Nanobody substitutions against human Enkurin

The target is the Enkurin domain of human Enkurin: KRNEEIKKAQEDYDRYIQENLKKAAMKRLSDEEREAVLQGLKKNWEEVHKEFQSLSVFIDSIPKKIRKQRLEEEMKQLEHDIGIIEKHKIIYI

The starting nanobody, numbered sequentially along its chain: QLQLVESGGGLVQAGGSMRLSCAASRNSATYLVGWHRQAPGKQRELVAKILVSSTVYADSVKGRFTISRDNTKNTVYLQMNSLKVEDTAVYYCAAASLGGDWSYWGQGTQVTVSS

The two are predicted to dock like this:
Amino acid sequence: KRNEEIKKAQEDYDRYIQENLKKAAMKRLSDEEREAVLQGLKKNWEEVHKEFQSLSVFIDSIPKKIRKQRLEEEMKQLEHDIGIIEKHKIIYI
Amino acid sequence: QLQLVESGGGLVQAGGSMRLSCAASRNSATYLVGWHRQAPGKQRELVAKILVSSTVYADSVKGRFTISRDNTKNTVYLQMNSLKVEDTAVYYCAAASLGGDWSYWGQGTQVTVSS
Repeated sequence: KRNEEIKKAQEDYDRYIQENLKKAAMKRLSDEEREAVLQGLKKNWEEVHKEFQSLSVFIDSIPKKIRKQRLEEEMKQLEHDIGIIEKHKIIYI
Repeated sequence: QLQLVESGGGLVQAGGSMRLSCAASRNSATYLVGWHRQAPGKQRELVAKILVSSTVYADSVKGRFTISRDNTKNTVYLQMNSLKVEDTAVYYCAAASLGGDWSYWGQGTQVTVSS
């Protein structure tokens, strides 16, 4: 009983230490860095969107279909990242 | 789609220096970019990462390796100094979306450190 309580306390302390080491490895973005990321993501989204708009509505080849899919996927990823930045005021890396 | 191309690997003697480059097809400053390495028989490990100007290093390379970015060339670098035989590995450049896993990977470049 006493040995099990000591073992649990040691395990709890080890977990706490590992969690703090993990947190120390993460870095909080400054407000300036966060804004720079957001504006860069929006600029990248606009560039991809412009490329997407340059494609014909009539997709008549496999290369065009593949390019359209890549651009759509890229826009989705950028929109996801923009949403994260706009929803959360504190970002860790 | 974001594409990453590594260069700069090769053979180097212990104690030497080498710089790896990771060229990106789009502005990579808005992505979390990291260098990973995988030695034979070991799991791939993160070596260093950078977002904007913020950097984080693995303990095994602190003080020896420096990650940096040149926005005019859209390129992330890993400067490796005081190389050890233990640093021998295939080095990969990778990028992650925020809150996501490493989703974009380069082909890898071999670094071999000889004694």

All structures and binding outcomes here are computed predictions, not measurements.

The first trial makes A29D/V52A/G100L in the nanobody, one substitution per CDR. Val52 packs against target Glu33, while Ala29 and Gly100 have no steady partner. The combination is predicted to improve binding and becomes the current lead. Ala52 still meets Glu33, Asp29 stays free and Leu100 only grazes target Gln77, so the contacts do not explain the gain.

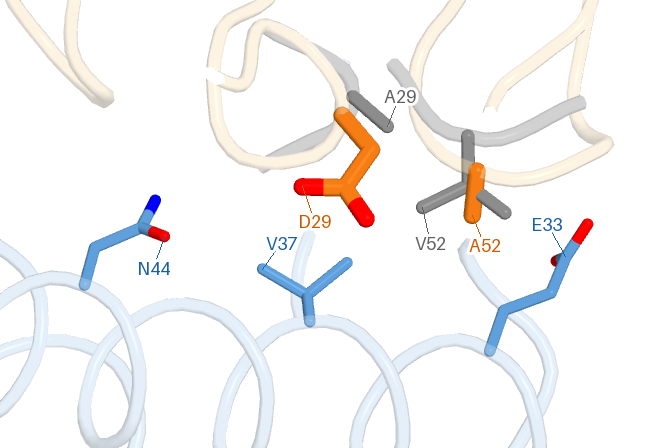
V52A and A29D, old side chains gray and new ones orange, with target Glu33, Val37 and Asn44 in blue. Each close-up shows one of several predicted models, with close polar atoms joined by dashes; only those that persist from model to model count as bonds in the text.

Next is T30F/G99L. In CDR1, Thr30 rests on target Gly40 and Leu41 and hydrogen-bonds to Asn44; in CDR3, Gly99 brushes target Tyr13 and Tyr16. The pair ranks worse. Phe30 lies on target Ala36, Val37 and Gly40 without the hydrogen bond, and Leu99 reaches Tyr13, His80 and Ile84. Binder Leu32 loses target Ile93, so the added bulk may unseat other contacts.

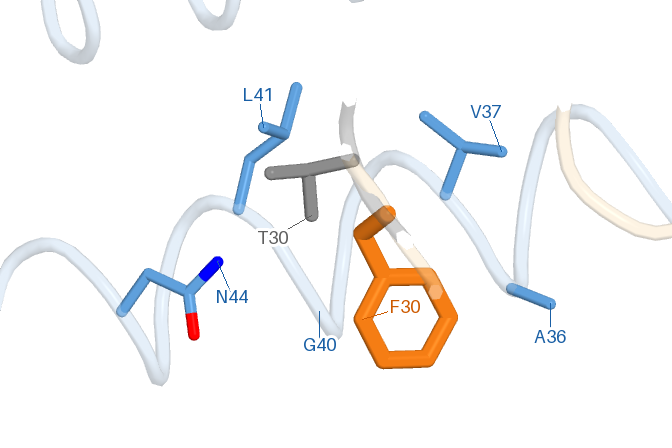
T30F beside target Ala36, Val37, Gly40, Leu41 and Asn44.

T30G alone removes the side chain that bonds to target Asn44. It is predicted to weaken binding. Gly30 only skims target Val37 and Leu41, probably leaving the threonine's contacts uncompensated.

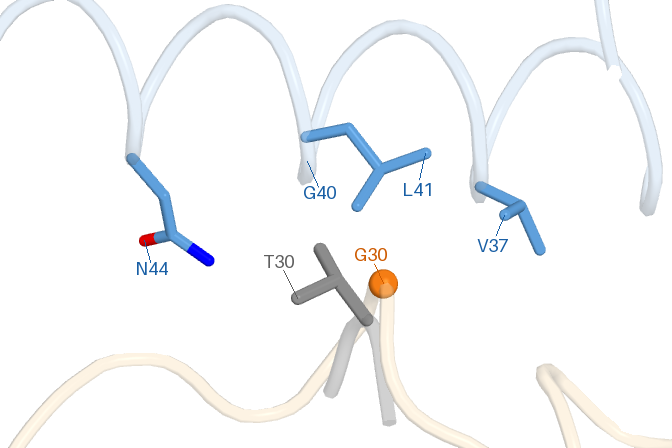
T30G with target Val37, Gly40, Leu41 and Asn44.

S97T/L100F alters CDR3, where Ser97 hydrogen-bonds to target Gln77 and Asp81 and Leu100 grazes Gln77. The variant ranks about the same and is not kept. Thr97 holds only Gln77, while Phe100 finds target Ile93, so loss and gain may cancel.

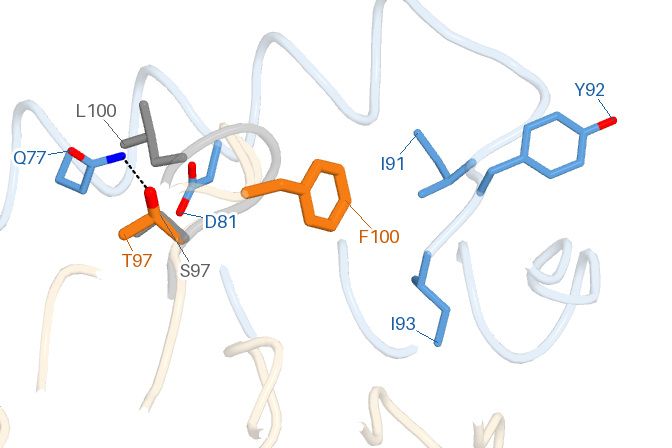
S97T and L100F with target Gln77, Asp81 and Ile93.

T30V/L51R removes the hydroxyl facing target Asn44 and puts a charge in CDR2, where Leu51 sits against the hydrophobic target residues Leu29, Val37 and Ile93. This design is expected to be a weaker binder. It cannot be placed reliably on the target, so neither new contacts nor blame can be assigned.

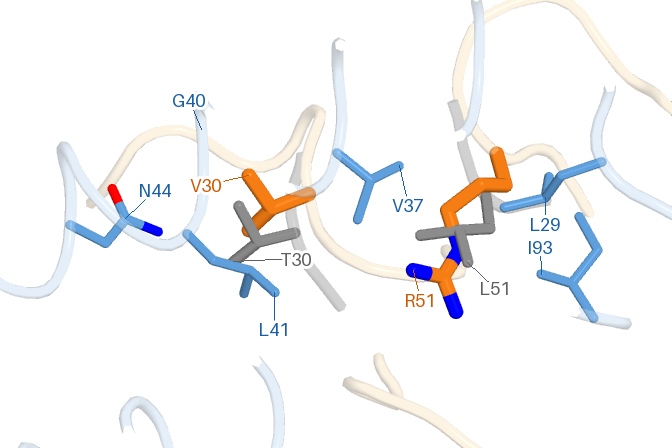
T30V and L51R with target Leu29, Val37, Asn44 and Ile93.

S53E replaces a CDR2 serine that hydrogen-bonds to target Glu33 through both backbone and side chain. Predicted binding is essentially unchanged, and the serine stays. Glu53 keeps the backbone bond despite bringing like charges together, which suggests the hydroxyl is dispensable.

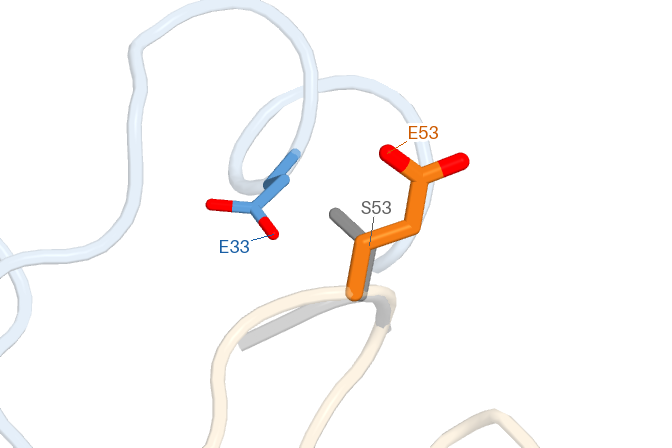
S53E next to target Glu33.

In S54W/L98Q, the old Ser54 touches target Lys27 and hydrogen-bonds to Glu33, and Leu98 lies against target Asp81, Ile84 and Ile85. The result is predicted to bind far worse. No dependable pose emerges. Tryptophan may crowd a small polar site, or glutamine may suit the isoleucines poorly; the trial cannot separate the two.

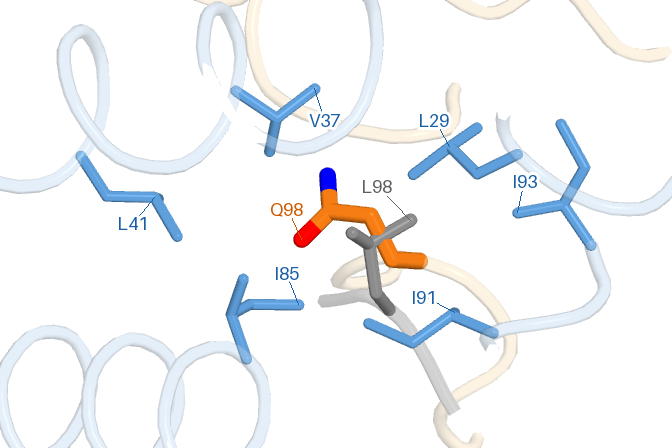
L98Q, with the old binder laid onto the new pose, among target Leu29, Val37, Leu41, Ile85, Ile91 and Ile93.

D29L revisits a CDR1 residue with no steady target contact. It ranks level with the current lead, which retains Asp29. Leucine finds no partner either, so side-chain chemistry here seems to matter little in this pose.

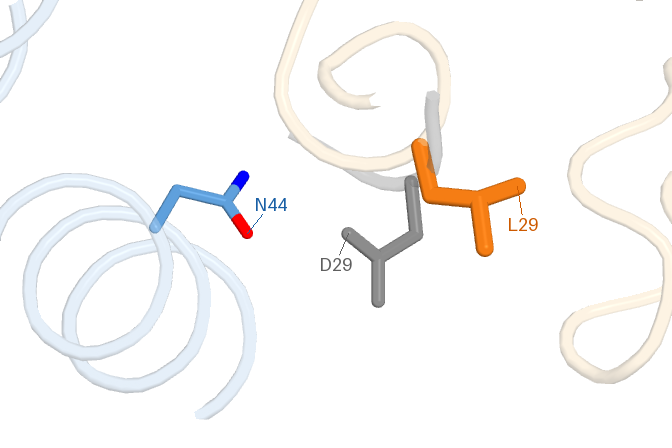
D29L with target Asn44.

T30W puts a large ring where threonine meets target Gly40, Leu41 and Asn44. Binding is predicted to stay about the same, and the substitution is dropped. Trp30 covers target Ala36, Val37, Gly40 and Leu41, while binder Asn27 gains a backbone hydrogen bond to Asn44. These plausibly make up for the lost hydroxyl, so bulk alone is a poor explanation for T30F/G99L.

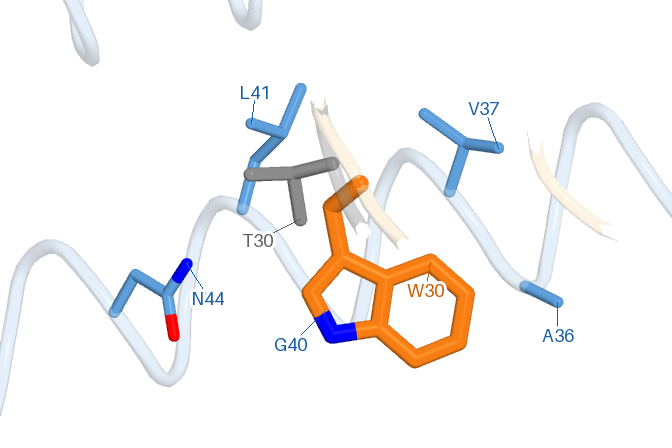
T30W with target Ala36, Val37, Gly40, Leu41 and Asn44.

T30G/L51R again changes the threonine on target Gly40, Leu41 and Asn44 and the leucine on target Leu29, Val37 and Ile93. The pair is predicted to strengthen binding and becomes the current lead. The pose shifts: Arg51 lies against Val37 and Ile93, Gly30 skims the helix, and binder Arg26, Asn27 and Asp29 gain contacts with target Asn44, Lys43 and Gly40, respectively. Since Gly30 ranks worse with Leu51, as does Arg51 with Val30, the positions appear coupled. Perhaps glycine makes room for the pose that arginine favors.

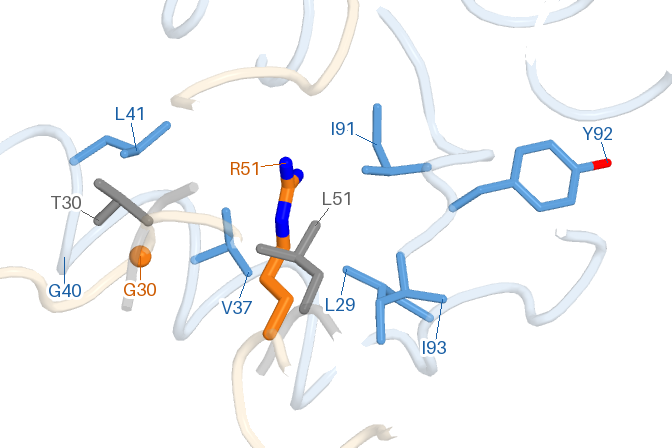
L51R and T30G with target Leu29, Val37, Gly40, Leu41 and Ile93.

T55A trims a CDR2 threonine that makes a backbone hydrogen bond to target Lys27. It is predicted to impair binding severely. Ala55 loses that bond and scarcely reaches Lys27 and Ile93, while binder Arg26 and Asp29 lose their bonds to target Asn44. The branched side chain may hold CDR2 in a shape that supports the whole pose.

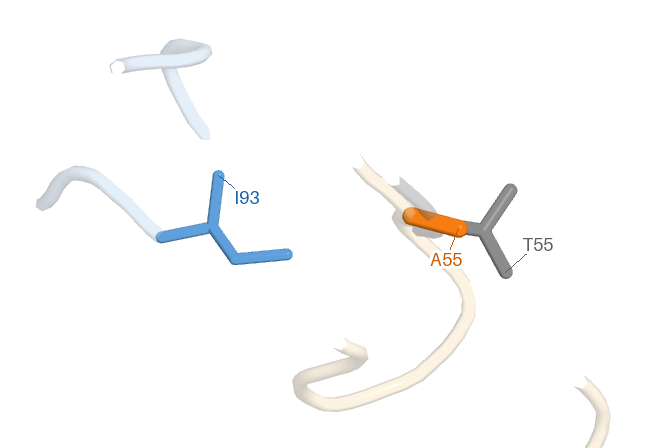
T55A near target Ile93.

S53G removes the hydroxyl that bonds to target Glu33. The design ranks about the same and is not adopted. Gly53 hardly meets Glu33, but binder Arg51 gains a hydrogen bond to the backbone of target Tyr92, and Ser54 reaches Ile93. Again the serine side chain looks optional.

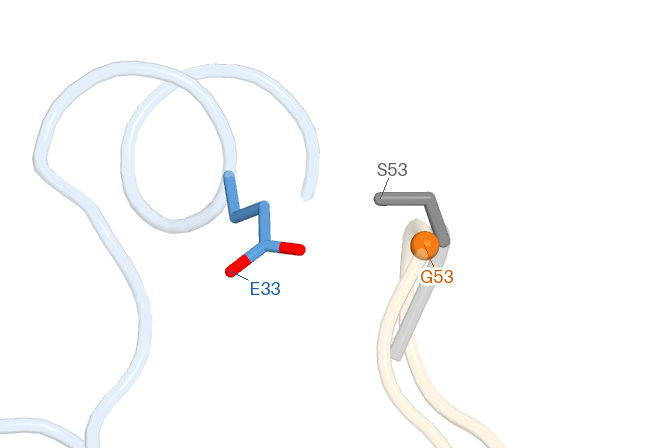
S53G beside target Glu33.

T55Y/S97M changes the threonine bonded to target Lys27 and the serine bonded to target Asp81. The variant is expected to be a much weaker binder. Met97 packs against target Leu41, Asp81 and Ile85, and Tyr55 only brushes Lys27 and Ile93. Both hydrogen bonds are gone. Given T55A, losing the threonine could be enough, though methionine may contribute.

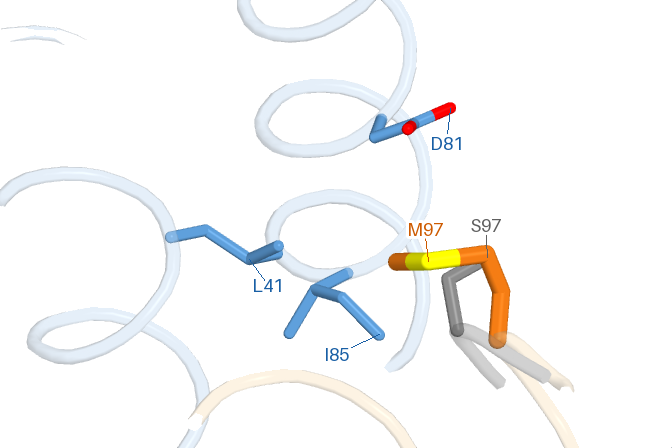
S97M, with the old binder laid onto the new pose, near target Leu41, Asp81 and Ile85.

S53G/L98A/L100F removes the hydroxyl at target Glu33 and alters both CDR3 leucines. Leu98 now contacts target Tyr16, Asp81, Ile84 and Ile85, and Leu100 rests on Arg15 and Tyr16. This set is predicted to bind worse. Gly53 makes a backbone bond to Glu33 and Phe100 spreads over target Asp12, Tyr13, Tyr16 and Ile17, but Ala98 loses Tyr16, Ile85 and a backbone bond to Asp81. The other two substitutions appear in neutral trials, so L98A is the likeliest cause, though it is not isolated.

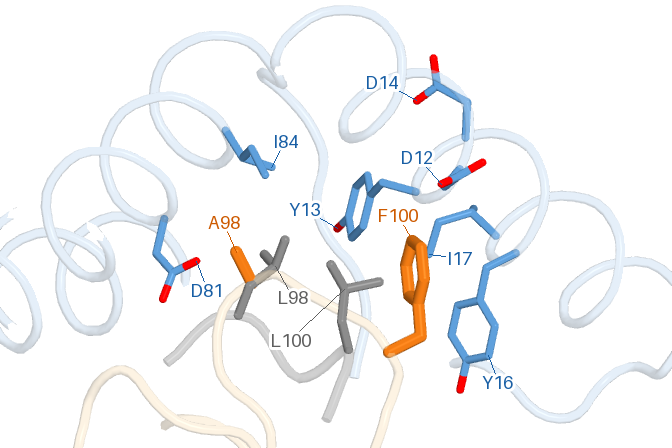
L98A and L100F with target Tyr13, Tyr16, Ile17, Asp81 and Ile84.

L32Y enlarges a CDR1 leucine that sits against target Ile93. It ranks far worse. The pose is too uncertain to read contacts from, but a rigid, polar-tipped ring may not fit where leucine does.

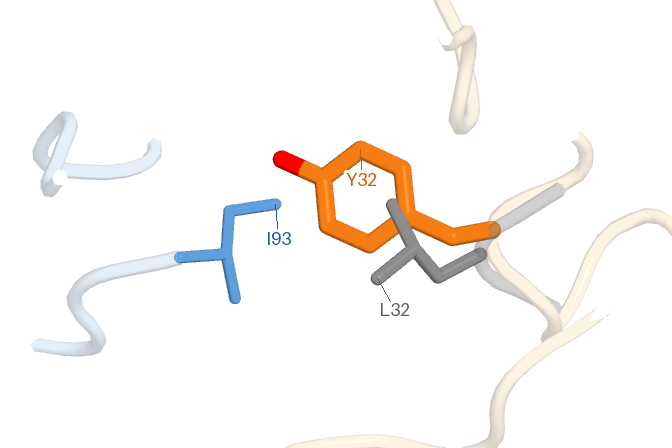
L32Y near target Ile93.

A96S adds a hydroxyl to a CDR3 residue with no steady target contact. It is predicted to improve binding and is kept. Ser96 has no partner either, so any effect is presumably indirect, perhaps through loop shape. Binder Leu98 gains target Tyr13, Ser54 gains Ile93 and Ser53 adds a backbone bond to Glu33, although other contacts lapse, including binder Tyr31 with target Leu78.

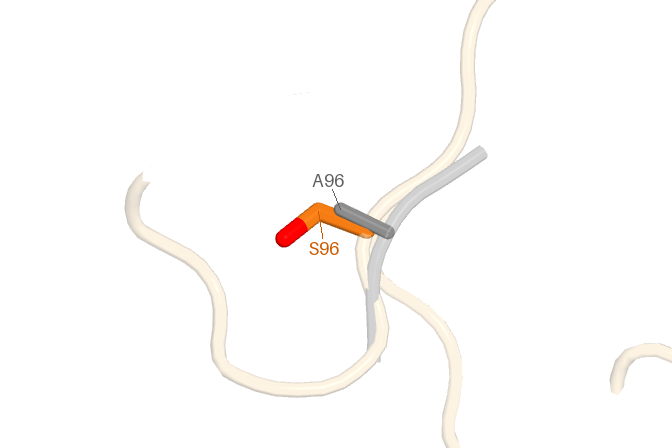
A96S, with no target residue close enough to draw.

The best design carries A29D/T30G/L51R/V52A/A96S/G100L and ranks far better than the start, with a confidently predicted interface: QLQLVESGGGLVQAGGSMRLSCAASRNSDGYLVGWHRQAPGKQRELVAKIRASSTVYADSVKGRFTISRDNTKNTVYLQMNSLKVEDTAVYYCAASSLGLDWSYWGQGTQVTVSS

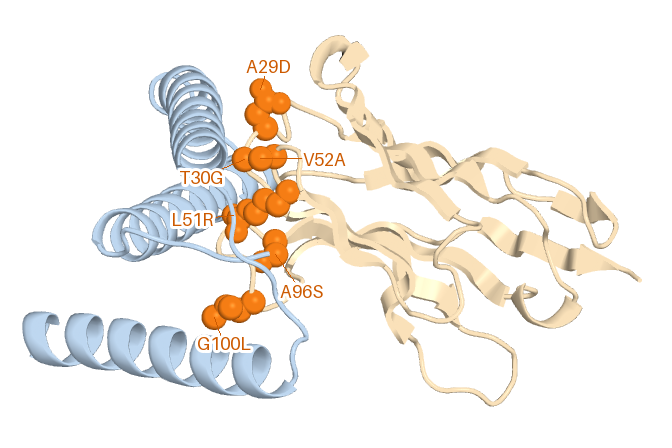
The final complex, target pale blue and binder pale orange, with side chains that differ from the start as orange spheres.

The predictions favor a binder that engages all three CDRs. Binder Arg26, Asn27 and Asp29 hydrogen-bond to target Asn44, and Arg26 also forms a salt bridge with Glu74. Small polar residues supply further bonds: Ser53 and Ser54 to target Glu33, Thr55 to Lys27 through the backbone, and Ser97 to Asp81. Leucines cover the hydrophobic patches, with Leu32 on target Ile93, Leu98 on Ile84 and Ile85, and Leu100 on Tyr13 and Tyr16. Binder Gly30 and Arg51 are favored as a pair, and serine is preferred to alanine at 96.

The predictions disfavor tyrosine at binder position 32, replacing Thr55, and the combinations that shrink Leu98 or make it polar, whereas position 53 is forgiving. Larger side chains that add packing at the expense of existing hydrogen bonds bring no predicted benefit.